# Designing a minibinder for a bacterial bS18 acetyltransferase

The target is bacterial [ribosomal protein bS18]-alanine N-acetyltransferase. Its binding site combines an exposed strand, neighboring loops and a helix rich in charged residues.

Target sequence: MHESDIPEVLEIERMSFTTPWSEAVFYNEIYRPFSITRVAFAGEKLVGYICANQIIDEGHILNLAVHPDYRRRSIASTLVEGILKELKDCECRVLYLEVRISNHAARKLYEGFGFKVVGIRKCYYVSPIEDAVIMMLEM

Starting 93-residue binder: MKKKYKLYENNLEKELDPFGQGLVPIFREVIQEALKRGLSKSEIKRILRGLSREIADKFFPEASEEEKELLAKYFTLIALRLFHRIEEDAKNQ

Co-folded model of the target and the binder:
Amino acid sequence: MHESDIPEVLEIERMSFTTPWSEAVFYNEIYRPFSITRVAFAGEKLVGYICANQIIDEGHILNLAVHPDYRRRSIASTLVEGILKELKDCECRVLYLEVRISNHAARKLYEGFGFKVVGIRKCYYVSPIEDAVIMMLEM
Amino acid sequence: MKKKYKLYENNLEKELDPFGQGLVPIFREVIQEALKRGLSKSEIKRILRGLSREIADKFFPEASEEEKELLAKYFTLIALRLFHRIEEDAKNQ
């Protein structure tokens, strides 16, 4: 992910989440040490992105979104696969993420990669208030 | 299967502090030489871990053993991310 991608990333972010990340958050994520940020293009159109990091042997997926008109084309799976390949190459031991408990599509996606539910954080999300599922993949 | 989608990644060198940036050329040369000699991926990773510990010992001689271990893990992660990128670039040529 480059700074020049941020305008298109923000458009998708605002369409995808009720509490979208700000421009400043994406800018900081690009420059955060050991951040792993990837974008996907269909031709010249930015259609998806993933933000992750690795700290020593522990990884986190922080954000994943695909443009609404380009869903169900395995773009999300491709972005996750790219992160997993890099994390495995870098000897990451465990990978965590949070999703809304109602986000069955995302949970199914991550379960397909071998993620398992390991906890729940009550009232973690707002707009609306909702519990988060914590998922973990042992690598 | 092989995607119609291009993927972009961060520039590792821009994410590092000045000392870490100075390690990148050193790790790159070691990785490229090891690949030229036909070493396996696991052998290369072992070399990079060993080199990372040597760098911690040489450049931070006054650090505690615990601090040296943490520095070596940090340098190892730099080296492994660089190795991953070198392998990805070779496949995409």
């Amino acid at each position: 992910m480059h700074e020049s991608d941020i305008p298109e990333v923000l458009e998708i972010e605002r369409m995808s989440f009720t509490t979208p990340w700000s421009e400043a958050v994406f800018y900081n994520e690009i420059y955060r040490p050991f951040s792993i940020t990837r974008v996907a293009f269909a031709g010249e159109k930015l259609v998806g992105y993933i933000c992750a990091n690795q700290i020593i042997d522990e990884g986190h997926i922080l954000n994943l979104a695909v443009h609404p008109d380009y869903r169900r084309r395995s773009i999300a799976s491709t972005l996750v696969e790219g992160i997993l390949k890099e994390l495995k190459d870098c000897e990451c031991r465990v990978l965590y993420l949070e999703v809304r408990i109602s986000n069955h599509a995302a949970r199914k996606l991550y379960e397909g990669f071998g993620f398992k539910v390991v906890g729940i954080r009550k009232c973690y999300y707002v707009s609306p208030i909702e519990d988060a599922v914590i998922m973990m993949l042992e690598m | 299967m092989k995607k119609k989608y291009k993927l972009y990644e961060n520039n590792l060198e821009k994410e590092l502090d000045p000392f870490g940036q100075g390690l990148v050329p050193i790790f790159r040369e070691v990785i490229q030489e090891a690949l030229k000699r036909g070493l396996s991926k696991s052998e290369i990773k072992r070399i990079l871990r060993g080199l990372s510990r040597e760098i911690a010992d040489k450049f931070f001689p006054e650090a505690s053993e615990e601090e040296k271990e943490l520095l070596a893990k940090y340098f190892t992660l730099i080296a492994l991310r660089l190795f991953h990128r070198i392998e990805e670039d070779a496949k995409n040529q």

The binder's strand lies along target V39 to F41, while its second and third helices face the region around target D89. The third also covers target F34. All structures are computed, and each mutation's effect is judged from the predicted interface rather than measured.

1. What does K45P+R81M do? In the binder's second helix, K45 hydrogen-bonds to the target D89 backbone. In the third, R81 bonds to the target S35 backbone, pairs with E86 and touches C90. Predicted affinity falls sharply, and no reliable binding arrangement emerges. Proline may disrupt its helix, but this mutant cannot separate the two mutations.

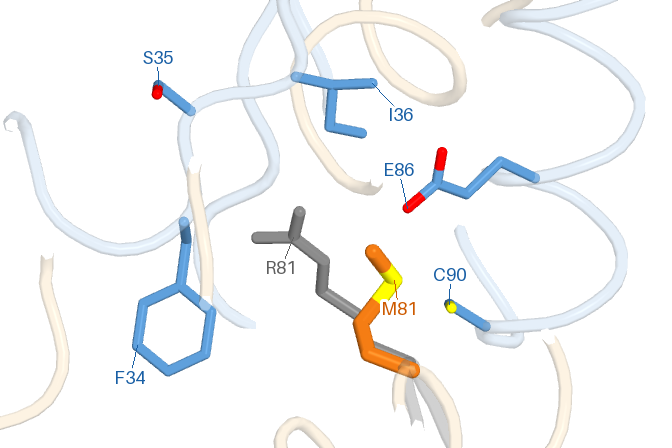
R81M, overlaid on the starting pose near target F34, S35 and E86, with the old side chain gray, the new one orange and target residues blue. Only one of the repeated predictions is pictured each time, with dashes for its possible hydrogen bonds; the text goes by what most predictions agree on, which may be fewer bonds.

2. How does Y8R+K91E fare? Binder strand residue Y8 rests against target H2, V39 and F41, while binder K91 sits near the similarly charged target K85. The mutant comes out far ahead in the prediction and becomes the best design so far. R8 keeps those neighbors, adding a salt bridge to target D5 and a backbone hydrogen bond to V39. Binder E91 pairs with target K85. Better charge matching at either site could explain the gain.

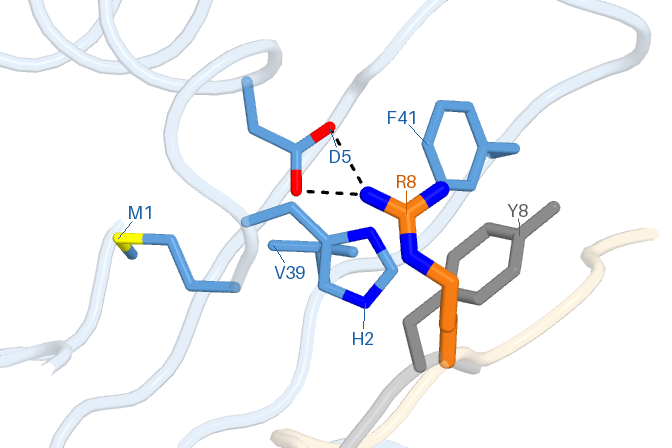
Y8R beside target H2, D5, V39 and F41.

3. What follows from Y5V+L7Y? Binder loop residue Y5 touches target A42, R73 and I75, and strand residue L7 touches target A40 and T78. Predicted affinity holds steady, so neither mutation is kept. V5 retains only I75, while Y7 adds target L79, so loss and gain may cancel.

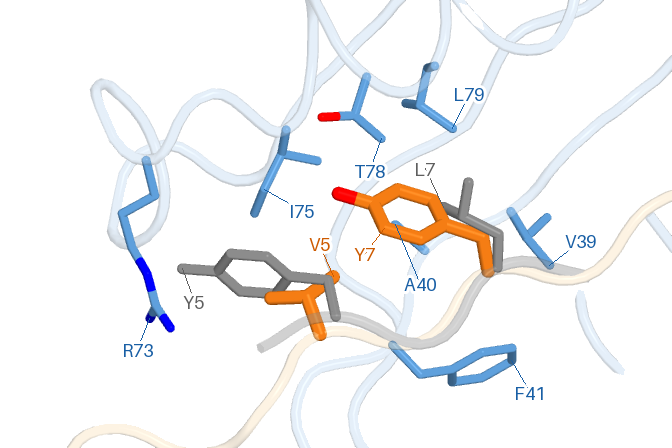
Y5V+L7Y with target A40, R73, I75, T78 and L79.

4. Does Y74T make a difference? Y74, in the binder's third helix, leans on target F34. The mutant finishes about level in the prediction and is set aside. Threonine still reaches F34, suggesting that this contact does not require an aromatic ring.

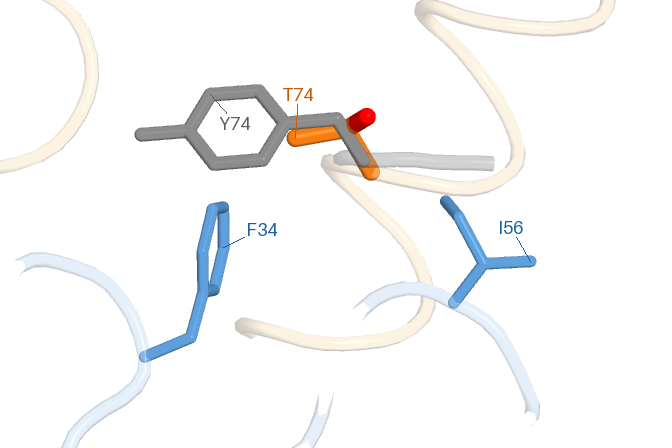
Y74T near target F34 and I56.

5. What about E15K+E91D? Binder loop residue E15 hydrogen-bonds to the backbone of target F34 and S35, and binder E91 pairs with target K85. This mutant comes out behind in the prediction. K15 bonds only to S35, and the shorter D91 has no stable target contact. Either change could be responsible.

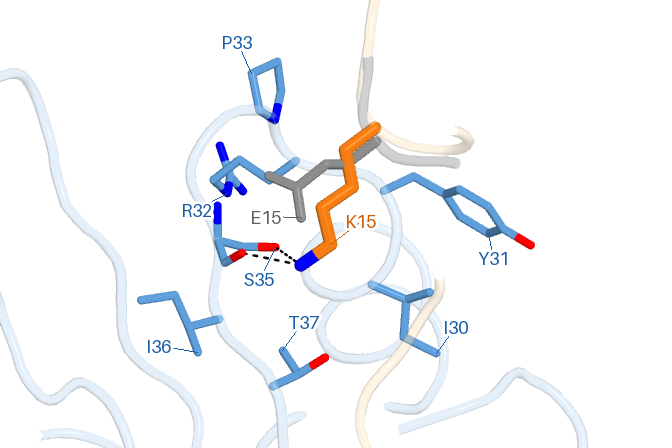
E15K alongside target Y31, R32, P33 and S35.

6. How does E9T compare? In the binder's strand, E9 lies against target R38. Predicted affinity is essentially unchanged, and E9 stays. Threonine also rests on R38, so a negative charge seems dispensable here.

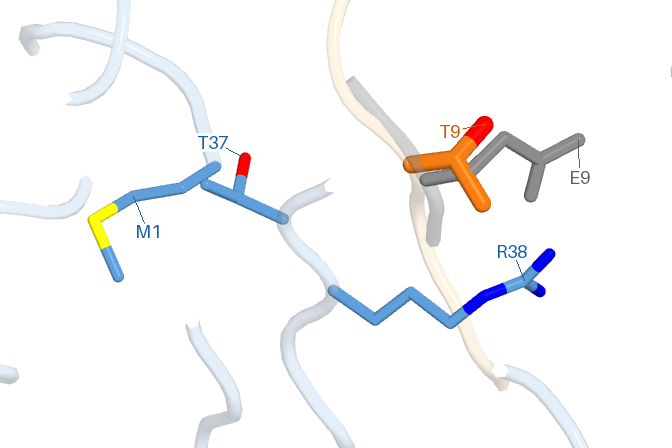
E9T with target M1, T37 and R38.

7. What happens with E15G? It removes the binder side chain that bonds to the target backbone at F34 and S35. Predicted affinity rises, making this the best design so far. G15 only grazes target Y31, R32 and P33, so the contacts do not explain the gain. Glycine might relax the loop or avoid the cost of partly burying a charge.

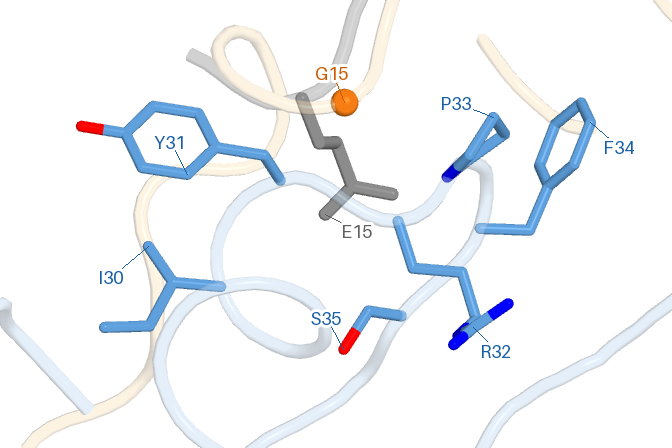
E15G beside the target stretch from I30 to S35.

8. Where does N10Q+H84Q land? Binder N10, just past the strand, hydrogen-bonds to the backbone of target S35 and T37. Binder H84 sits against target K85, E86 and D89, bonding to D89. The prediction puts this mutant far behind. Q10 has no lasting contact, Q84 bonds to the target E86 backbone, and the binder shifts, losing its K6 backbone bond to target F41. One or both original residues probably help hold the binder in register.

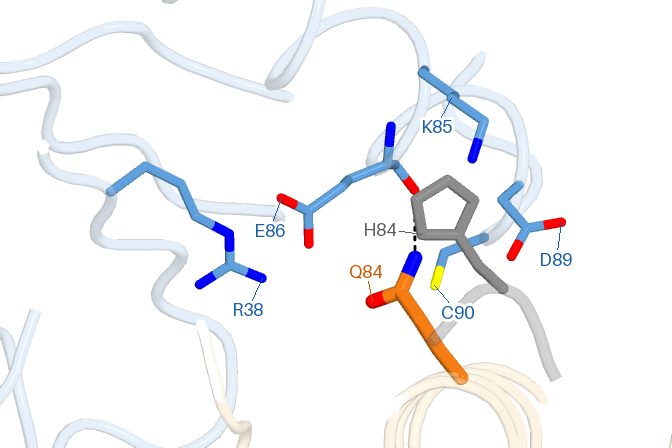
H84Q among target K85, E86, D89 and C90.

9. What is the effect of R81L? Binder R81 bonds to the target S35 backbone, pairs with E86 and touches I36 and C90. Predicted affinity scarcely moves, and R81 stays. Leucine nestles against target F34, I36, E86 and C90, so nonpolar packing plausibly makes up for the lost polar bonds.

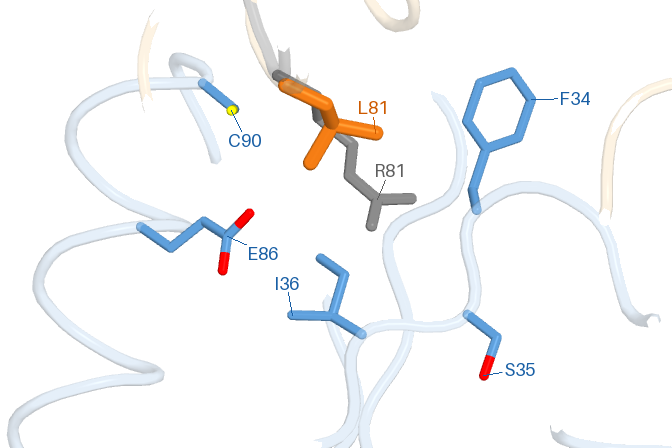
R81L with target F34, I36, E86 and C90.

10. How does the binder's strand respond to L7P+E9D? L7 contacts target A40 and T78, and E9 contacts target R38. Predicted affinity falls. Both new residues merely brush the target, and binder N10 loses its bond to target S35. Proline suits strands poorly and aspartate has a shorter reach, so either could loosen this segment.

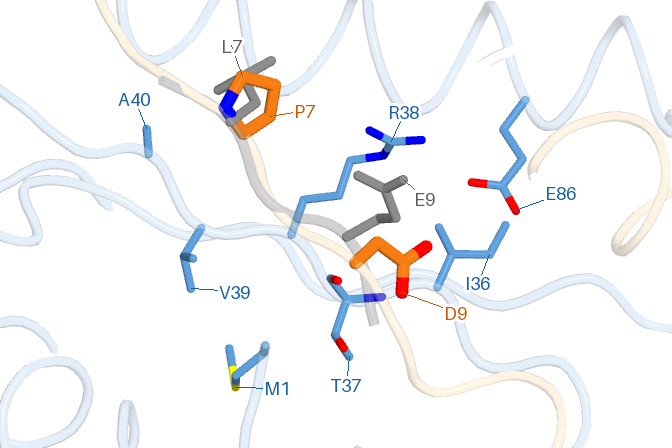
L7P+E9D near target M1, T37, R38 and V39.

11. What does E9T+R85Y bring? Binder E9 touches target R38, and binder R85, in the third helix, lies near that same positive residue while pairing with target E86. The mutant comes out behind in the prediction. T9 keeps its contact, and Y85 replaces the salt bridge with a hydrogen bond. Since E9T alone is neutral in mutant 6, the lost charge pair is the likelier cause.

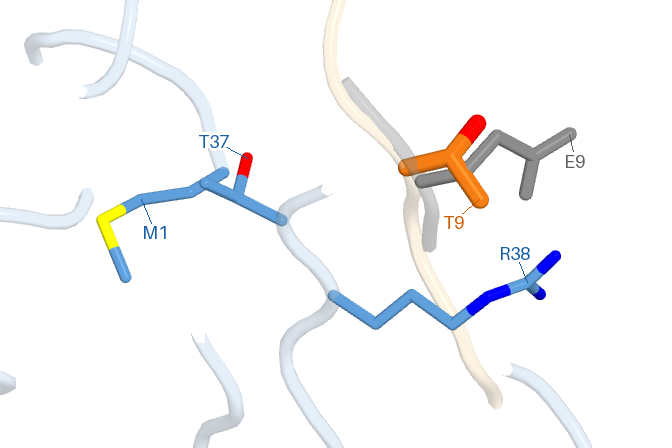
E9T next to target M1, T37 and R38.

12. What comes of N10S? Binder N10 bonds to the target backbone at S35 and T37 and rests against I36 and T37. The result is a fall in predicted affinity. Serine preserves only the bond between its own backbone and that of T37, probably because it is too short to reproduce asparagine's side-chain bonds.

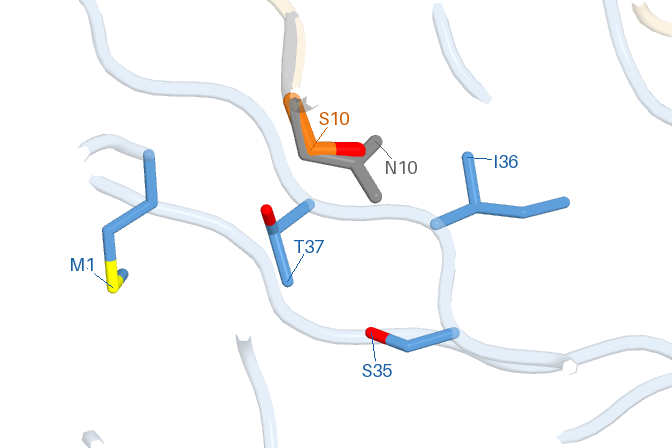
N10S beside target S35, I36 and T37.

13. Does L77I change anything? From the binder's third helix, L77 touches target F34 and Q54. In the prediction, the mutant comes out behind. Isoleucine keeps Q54 but loses F34, suggesting that branching closer to the backbone fits this spot less well.

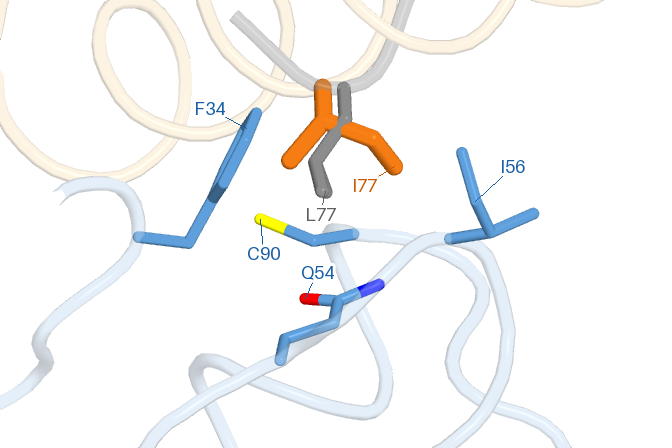
L77I with target F34, Q54, I56 and C90.

14. And I78L, one position along? Binder I78 also lies against target F34. Predicted affinity stays about the same, and I78 is retained. Leucine makes only glancing contact with F34, while binder Y74 picks up target I56, perhaps compensating.

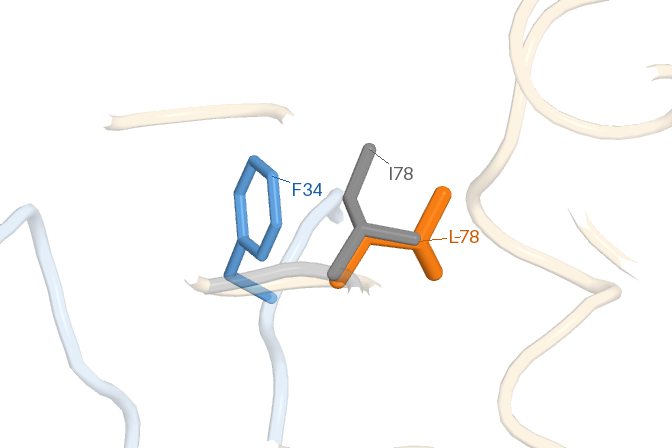
I78L beside target F34.

15. How does L7I+E9T perform? In the binder's strand, L7 meets target A40 and T78, and E9 meets target R38. The pair comes out ahead in the prediction and is carried forward. I7 keeps both neighbors and adds R38, which T9 still touches. Both new residues branch near the backbone, a shape that favors strands. Mutant 6 points to L7I as the likelier contributor, though the two may cooperate.

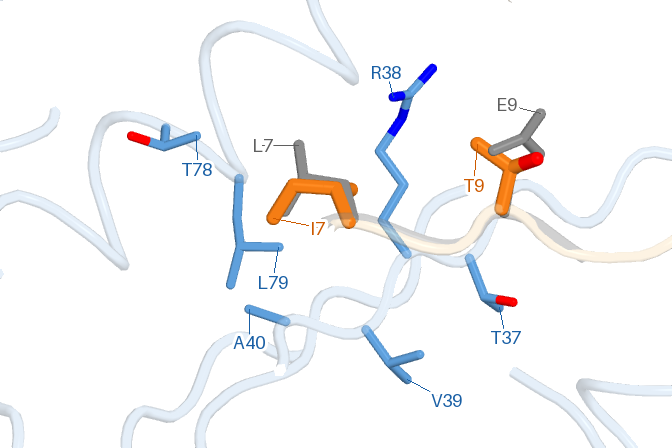
L7I+E9T with target R38, A40 and T78.

16. What does R81M do by itself? Binder R81 still bonds to the target S35 backbone, pairs with E86 and touches C90. Predicted affinity rises, and the mutation is kept. Methionine settles against target F34, I36 and C90. Elsewhere, binder Y5 and R8 gain bonds to the target backbone, while binder E91 loses its salt bridge. A flexible nonpolar chain may fit here better than branched leucine, although R81L is tested in a different background. The result also implicates K45P in mutant 1.

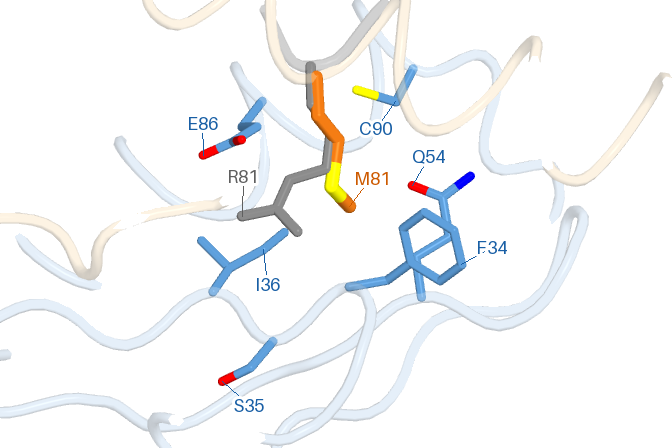
R81M among target F34, I36, E86 and C90.

The best design overall is mutant 16, which carries L7I+Y8R+E9T+E15G+R81M+K91E and comes out far ahead of the start in the prediction.

Final sequence: MKKKYKIRTNNLEKGLDPFGQGLVPIFREVIQEALKRGLSKSEIKRILRGLSREIADKFFPEASEEEKELLAKYFTLIALMLFHRIEEDAENQ

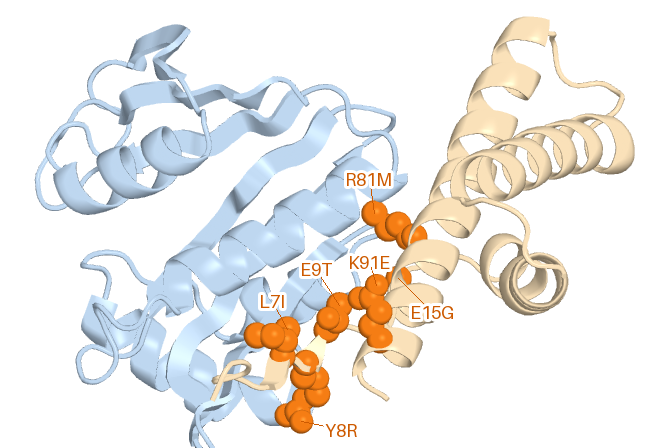
The final complex, with the target pale blue, the binder pale orange and side chains that differ from the start as orange spheres.

Against this target, the predictions favor a binder strand that pairs with the target backbone at V39 and F41. The preferred strand has isoleucine at 7, arginine at 8 reaching target D5, and threonine at 9, though these gains come from paired mutations. Beyond it, they favor asparagine at 10, bonding to target S35 and T37, and glycine at 15.

On the binder's third helix, the predictions favor nonpolar side chains around target F34, I36 and C90, especially leucine at 77 and methionine at 81. Positions 74 and 78 each tolerate the one substitution tried. Binder H84 and R85 appear worth keeping opposite target D89 and E86, and the second helix supplies positive partners for target D89 and E91. The changes to avoid appear to be proline within the binder's strand or helices, a longer or shorter side chain at 10, isoleucine at 77 and loss of the positive charge at 85.